The target is the Ohr family peroxiredoxin from Enterococcus faecium.

Target sequence: IDRPGIHSEGTNPEQLFAAGYASCFNGAVQHMLEENNIESDSEVKARVSLFQLEDGGYRIGVVLEVSLPGLEKDQAEKIAEEAHAFCPYSKATRGNIDVEVTIVE

Starting minibinder: GLEIVGFRYEPGRNRLAFLFIVRDRKGNPRYVVFVFSYEEDENGNVTYEVTVRVARELDESLLELL

This is the structural model for those sequences.
């Protein structure tokens, strides 16, 4: 990959999960915009944190920060909510890990 | 198709960005930027961040993201 050599860094599953989720969620956002006859650029940042459990295992947390320039905040929040219901990654994680979706300016 | 147009690597800022062109079902281009970055706090905890921006125009705002 782009950074050579270090197995732990070059194969970090959390980065791959973040890339997949951000991409999938952005696609879901664009789909919801199209369903509502809205044209807008969209930006999704997936922030993935890793934290250790008491048994020594690990769990992830996700924050999805969504920017929809030109939409009012309440409209953007509605689009993001619809995208969250639509997105396969959101369906896969619901009820299991914490995923926070927020609108950012 | 996915067309890779460019990239920017800033190792001192823990940042790597890619720019792609993707065509929608109508043949219209979409410009997609991926930004991979991470932050480490004082205790060594790492948060991985991936930003994906989809734009209809390759403009100065999009280029500044790279």
């Amino acid at each position: 990959i782009d950074r050579p050599g270090i197995h732990s860094e070059g194969t970090n599953p959390e980065q791959l999960f973040a890339a997949g989720y951000a991409s999938c969620f952005n696609g879901a956002v664009q789909h919801m915009l199209e369903e509502n006859n809205i044209e807008s650029d969209s930006e999704v940042k997936a922030r993935v944190s890793l934290f250790q459990l008491e048994d020594g295992g690990y769990r992830i947390g996700v924050v999805l920060e969504v920017s929809l320039p030109g939409l009012e905040k309440d409209q953007a929040e509605k689009i993001a909510e619809e995208a969250h219901a639509f997105c396969p990654y959101s369906k896969a994680t619901r009820g299991n890990i914490d995923v926070e979706v927020t609108i950012v300016e | 198709g996915l067309e890779i147009v460019g990239f920017r690597y800033e190792p001192g800022r823990n940042r790597l960005a890619f720019l792609f062109i993707v065509r929608d079902r109508k043949g219209n281009p979409r410009y997609v930027v991926f930004v991979f970055s991470y932050e480490e706090d004082e205790n060594g905890n790492v948060t991985y961040e991936v930003t994906v921006r989809v734009a209809r125009e390759l403009d100065e705002s999009l280029l500044e993201l790279l």

All structures and binding effects described here were computed, not measured.

## Trial 1

Thr47Ile and Val54Ile altered the binder strand that paired with the target's sheet. Thr47 had rested against target Arg47, and Val54 against target Asn26 and Gln30.

Judged against the starting design, the predicted effect on binding was an improvement. Both isoleucines kept those partners, probably adding nonpolar surface while retaining the branched shape that suits strands. The pair became the running best.

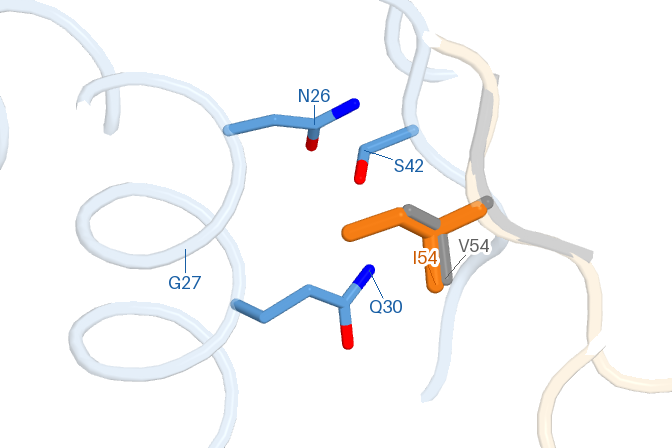
Val54Ile near target Asn26 and Gln30, with the old side chain gray, the new one orange and target residues blue. In every panel, a dashed line is a polar contact in that particular model; the text goes by what most predictions agree on, which may be fewer bonds.

## Trial 2

The swaps were Leu16Met, Tyr48Asp and Arg53Gln. Leu16 had touched target Ile6, Tyr48 had lain against target Asn12, Glu14 and Gln15, and Arg53 had formed a salt bridge with target Glu43.

This variant was predicted to bind more loosely, and was dropped. Met16 only grazed target Gly5, Asp48 put negative charge beside Glu14, and neutral Gln53 lost the bridge. Either change in charge could have hurt.

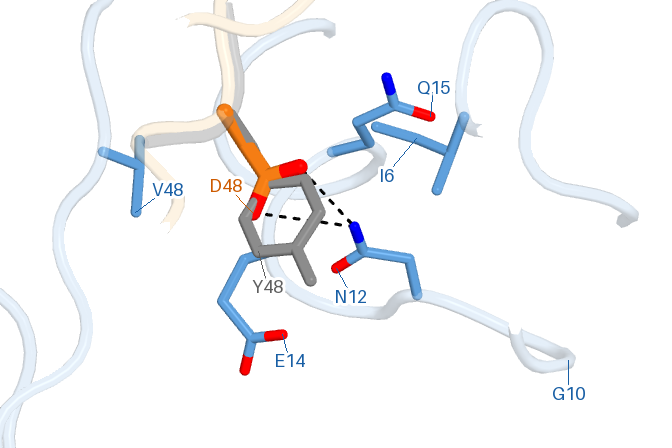
Tyr48Asp near target Asn12, Glu14 and Gln15.

## Trial 3

Phe34Thr, Val52Gly and Arg56His came together. Phe34 had contacted target Ser23, Val52 target Ala22, and Arg56 the target loop from Glu39 to Asp41.

According to the model, binding decreased sharply, and the swaps were discarded. His56 still reached the loop, but Thr34 and Gly52 lost their packing against the target's helix. Flexible glycine may also have loosened the strand.

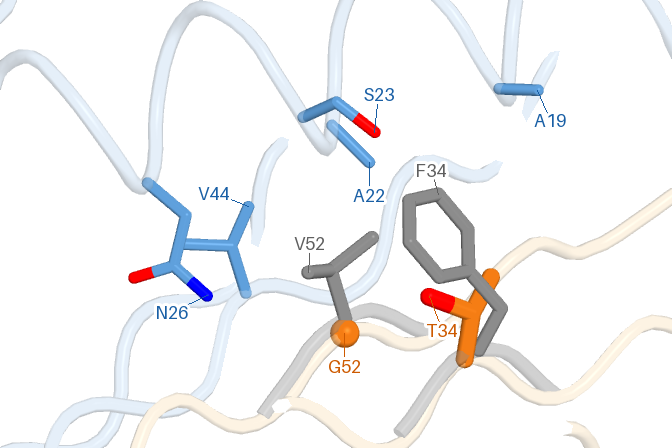
Val52Gly and Phe34Thr near target Ala22, Ser23 and Asn26.

## Trial 4

Glu49Gln replaced a salt-bridge partner of target Arg47, while Val52Phe enlarged the side chain facing target Ala22.

The predicted outcome was a loss of affinity, so neither was kept. Gln49 touched Arg47 without the bridge. Phe52 spread onto target Ser23 and Asn26, but binder Phe34 lost its contact with Ser23, suggesting crowding.

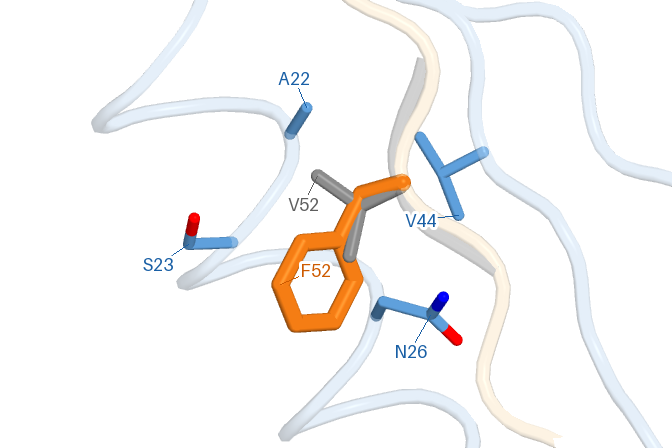
Val52Phe near target Ala22, Ser23 and Asn26.

## Trial 5

Arg53Gln and Arg56Ala removed positive charges from an acidic patch. Arg53 had bridged to target Glu43, and Arg56 had lain along target Glu39, Ser40 and Asp41.

The computed effect on binding was strongly negative, and the running best stood. No reliable bound arrangement emerged, so weakened electrostatic attraction was only a plausible explanation.

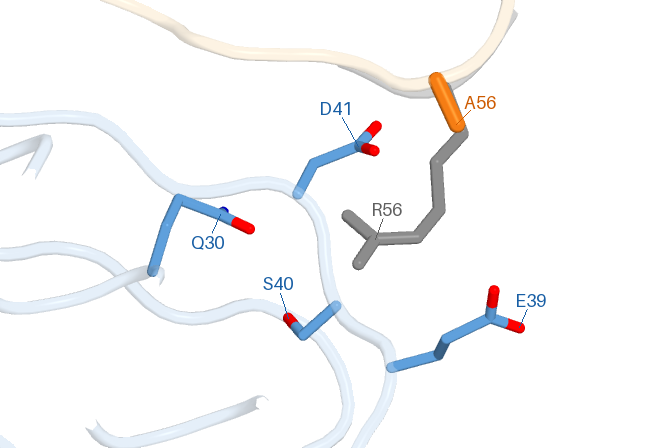
Arg56Ala near target Glu39, Ser40 and Asp41.

## Trial 6

This trial combined Phe18Asn, Phe36Leu and Arg53His. Phe18 had touched target Ile6, Phe36 target His7 and Ala19, and Arg53 target Glu43.

Against the running best, the predicted effect was a reduction in binding, and the swaps were dropped. Asn18 lost steady contact, Leu36 reached only target Gln15, and His53 formed no salt bridge. Lost aromatic packing and lost charge may both have contributed.

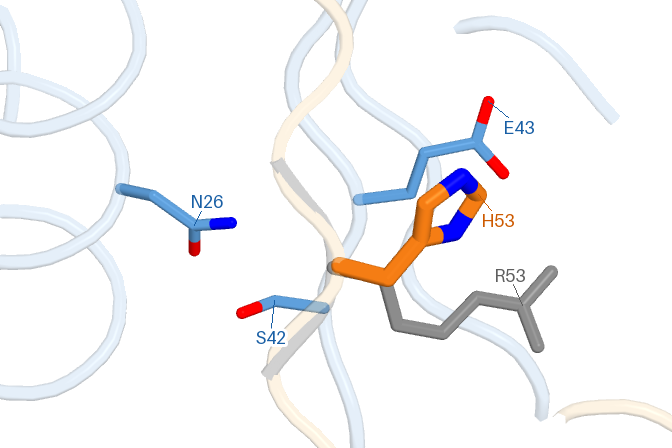
Arg53His near target Glu43.

## Trial 7

Ile47Leu was paired with Val52Phe. The old side chains had rested on target Arg47 and Ala22, respectively.

The variant was predicted to bind far more loosely and was set aside. Its placement on the target was too uncertain to reveal contacts. Both swaps removed branching next to the backbone, which might have weakened the pairing strand.

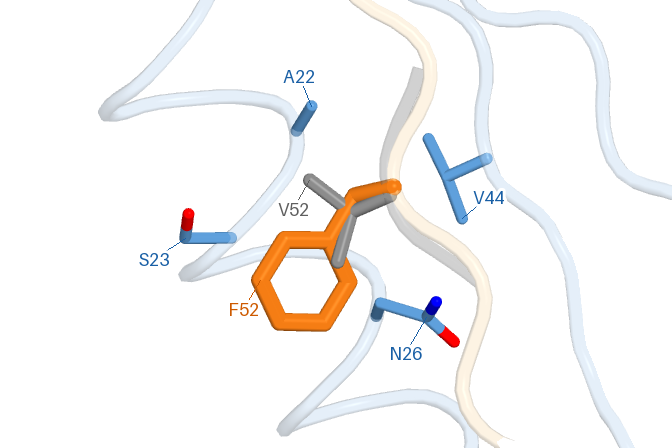
Val52Phe near target Ala22, Ser23 and Asn26.

## Trial 8

Phe18Tyr and Glu49Phe changed residues that had met target Ile6 and Arg47, respectively.

The model indicated decreased binding, so the running best stayed. Tyr18 hydrogen-bonded to the backbone of target Pro4, and Phe49 lay against target Lys45 and Arg47. However, binder positions 49 and 39 both lost their salt bridges to Arg47, which probably outweighed the new contacts.

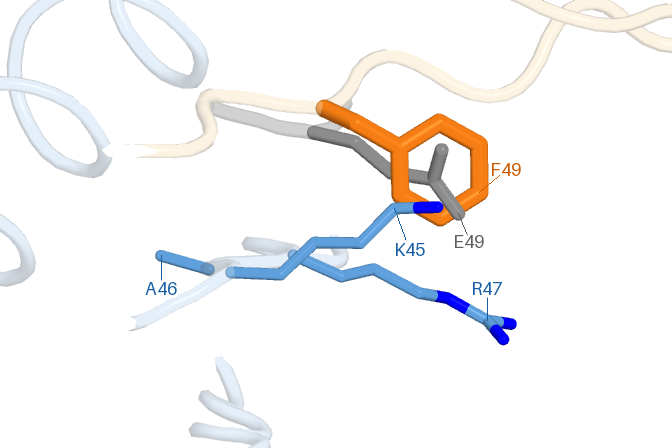
Glu49Phe near target Lys45 and Arg47.

## Trial 9

The swaps were Gly1Glu, Gly6Phe and Leu16Val. Only Leu16 had steadily touched the target, at Ile6.

Predicted affinity was essentially unchanged, and none was adopted. The new residues made no lasting target contact, suggesting that the one with Ile6 was dispensable.

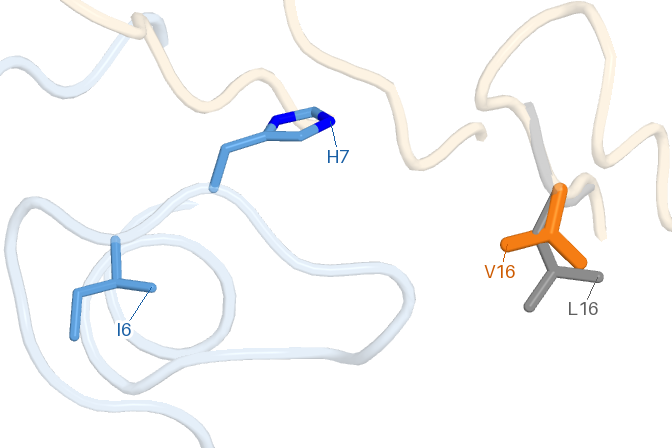
Leu16Val near target Ile6 and His7.

## Trial 10

Leu2Arg, Tyr38Phe and Leu62Val all changed residues with no steady target contact.

The predicted effect on binding was positive, making this the running best. Only Phe38 reached the target, at Arg3. Elsewhere, binder Arg53 gained a salt bridge to target Asp41, while Tyr48 lost its hydrogen bond to target Asn12. The benefit may have been indirect and could not be assigned to one swap.

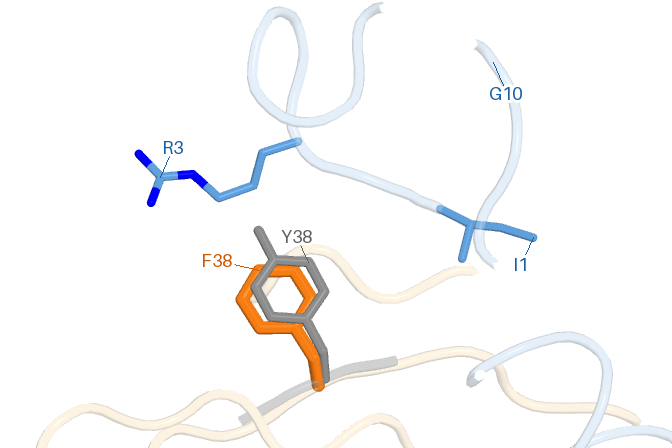
Tyr38Phe near target Ile1, Arg3 and Gly10.

## Trial 11

Glu49Phe returned with Val50Ile. Glu49 had touched target Lys45 and bridged to Arg47, while Val50 had faced target Ala18 and Ala19.

The computed effect was a large reduction in binding, and both were rejected. Phe49 again gave up the bridge. Ile50 additionally reached target Gln15, but binder Ser37 lost its backbone hydrogen bond to that residue, perhaps because space was tight.

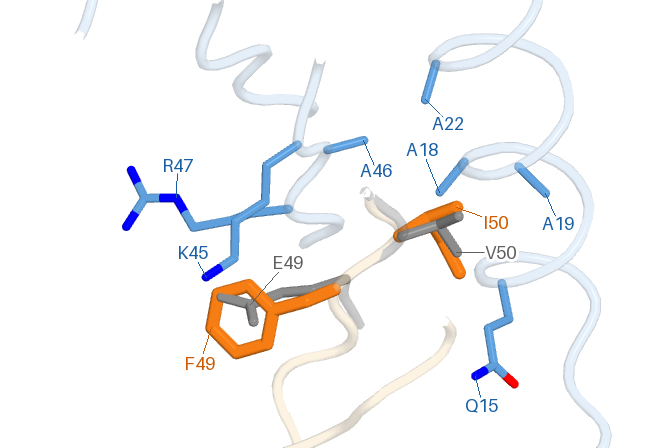
Val50Ile and Glu49Phe near target Ala18, Ala19, Lys45 and Arg47.

## Trial 12

This trial made Phe34Leu, Ile54His and Leu65Gln. Ile54 had nestled against target Asn26 and Gln30, while Phe34 and Leu65 had only brushed target Ser23 and Glu43, respectively.

The variant was expected to bind more loosely and was not kept. Leu34 lost contact, and His54 no longer packed against Asn26. Gln65 hydrogen-bonded to Glu43, but binder Arg53 lost its bridge there, possibly a poor exchange.

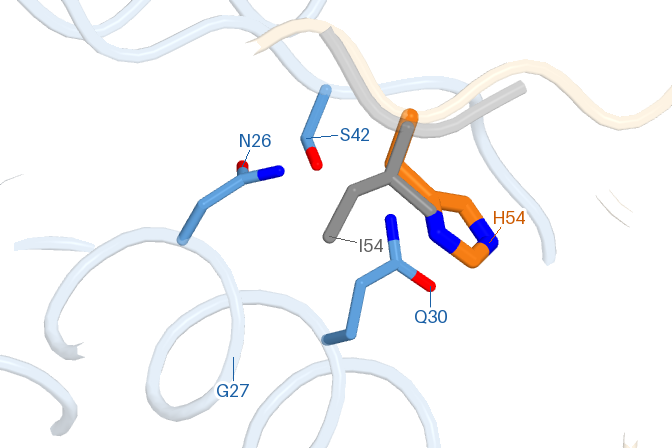
Ile54His near target Asn26 and Gln30.

## Trial 13

Phe36Glu and Ile47Tyr came next. Phe36 had covered target Gln15 and Ala19, and Ile47 had leaned on target Arg47.

According to the model, binding decreased, so both were dropped. Tyr47 extended to target Ser49, but Glu36 lost Ala19. A charged side chain was probably a poor partner for that nonpolar spot.

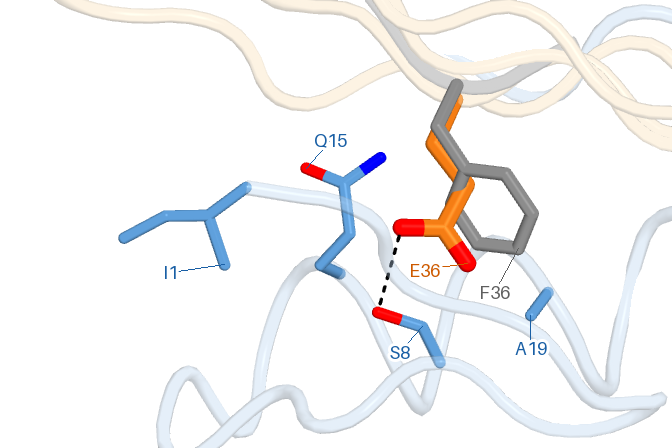
Phe36Glu near target Gln15 and Ala19.

## Trial 14

Gly1Glu and Asn14Ser accompanied the reversion Ile47Thr. Gly1 had lacked steady contact, Asn14 had touched target Arg3, and Ile47 target Arg47.

The predicted outcome was a loss of affinity, leaving the running best in place. Glu1 stayed clear of the target and Thr47 still met Arg47, but Ser14 lost Arg3. The result fitted a preference for isoleucine at 47 without isolating it.

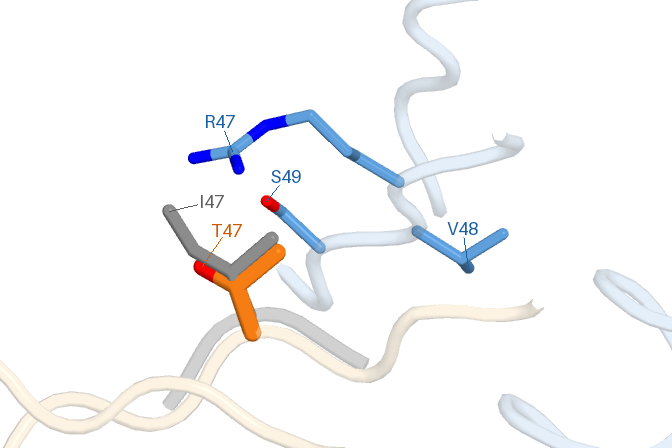
Ile47Thr near target Arg47 and Ser49.

## Trial 15

Tyr9Glu, Val22Glu and Asn28Arg replaced strand residues that had made no lasting contact with the target.

The modelled effect on binding was positive, and this became the running best. Neither glutamate engaged the target, but Arg28 formed a salt bridge with target Glu39, and binder Arg25 gained a hydrogen bond to target His31. These links plausibly helped, even though Phe38 lost target Arg3.

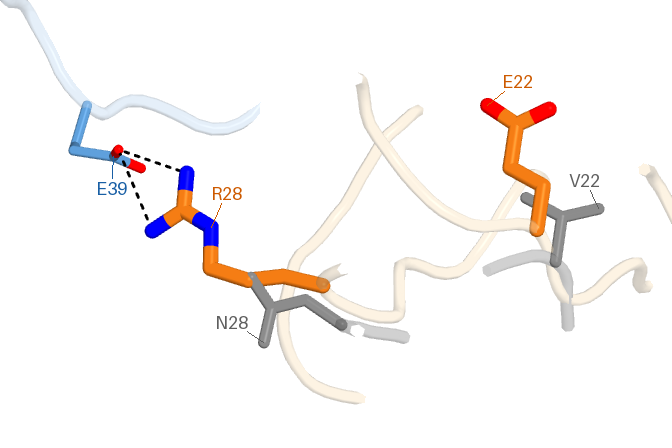
Asn28Arg and Val22Glu, with target Glu39.

## Trial 16

The swaps were Ile4Leu, Phe7Gln and Arg25Lys. Only Arg25 had engaged the target, hydrogen-bonding to His31.

Judged against the running best, the predicted effect was about neutral, and none was retained. Leu4 and Gln7 made no steady contact, and Lys25 merely skimmed target His31 and Glu34. The hydrogen bond apparently mattered little.

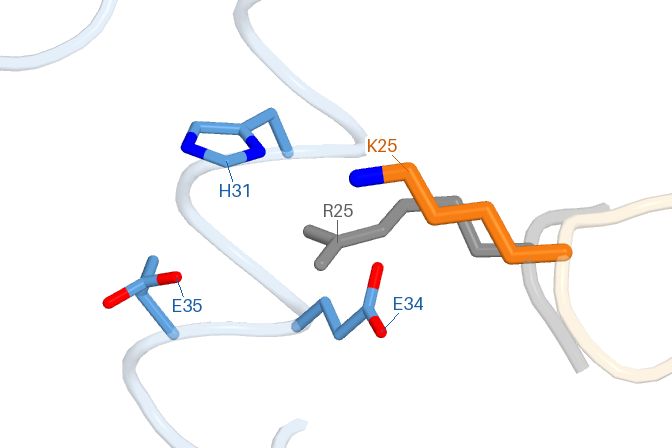
Arg25Lys near target His31 and Glu34.

## The overall best

The best design came from trial 15 and carried Leu2Arg, Tyr9Glu, Val22Glu, Asn28Arg, Tyr38Phe, Thr47Ile, Val54Ile and Leu62Val. It was predicted to bind far better than the starting design, with a confidently modelled interface.

Final sequence: GREIVGFREEPGRNRLAFLFIERDRKGRPRYVVFVFSFEEDENGNVIYEVTVRIARELDESVLELL

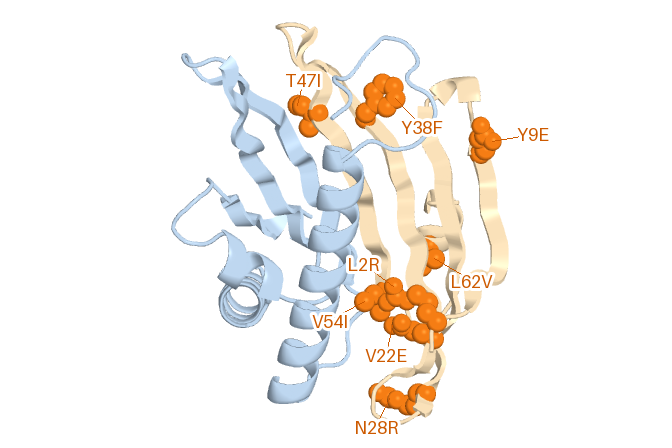
The final complex, with the target pale blue, the binder pale orange and side chains that differ from the start as orange spheres.

## What the predictions favored

The predictions favored a binder strand that extended the target's sheet, with binder positions 48, 50, 52 and 54 making backbone hydrogen bonds to target Val48, Ala46, Val44 and Ser42. Because swaps always came in groups, the side-chain preferences remained inferences.

Facing the target's helix, the favored binder residues were compact and branched: Val50, Val52 and Ile54. Aromatic Phe34, Phe36 and Tyr48 added packing, and Ile47 rested against target Arg47.

Complementary charge completed the interface. Binder Glu39 and Glu49 paired with target Arg47, while binder Arg28, Arg53 and Arg56 met the acidic stretch containing target Glu39, Asp41 and Glu43.

The changes to avoid were those that recurred in, or stood out among, variants with weaker predicted binding: removing the charge at binder position 49 or 53, enlarging Val50, placing glycine or phenylalanine at 52, shrinking the aromatics at 34 and 36, and putting an acid at 48 beside target Glu14.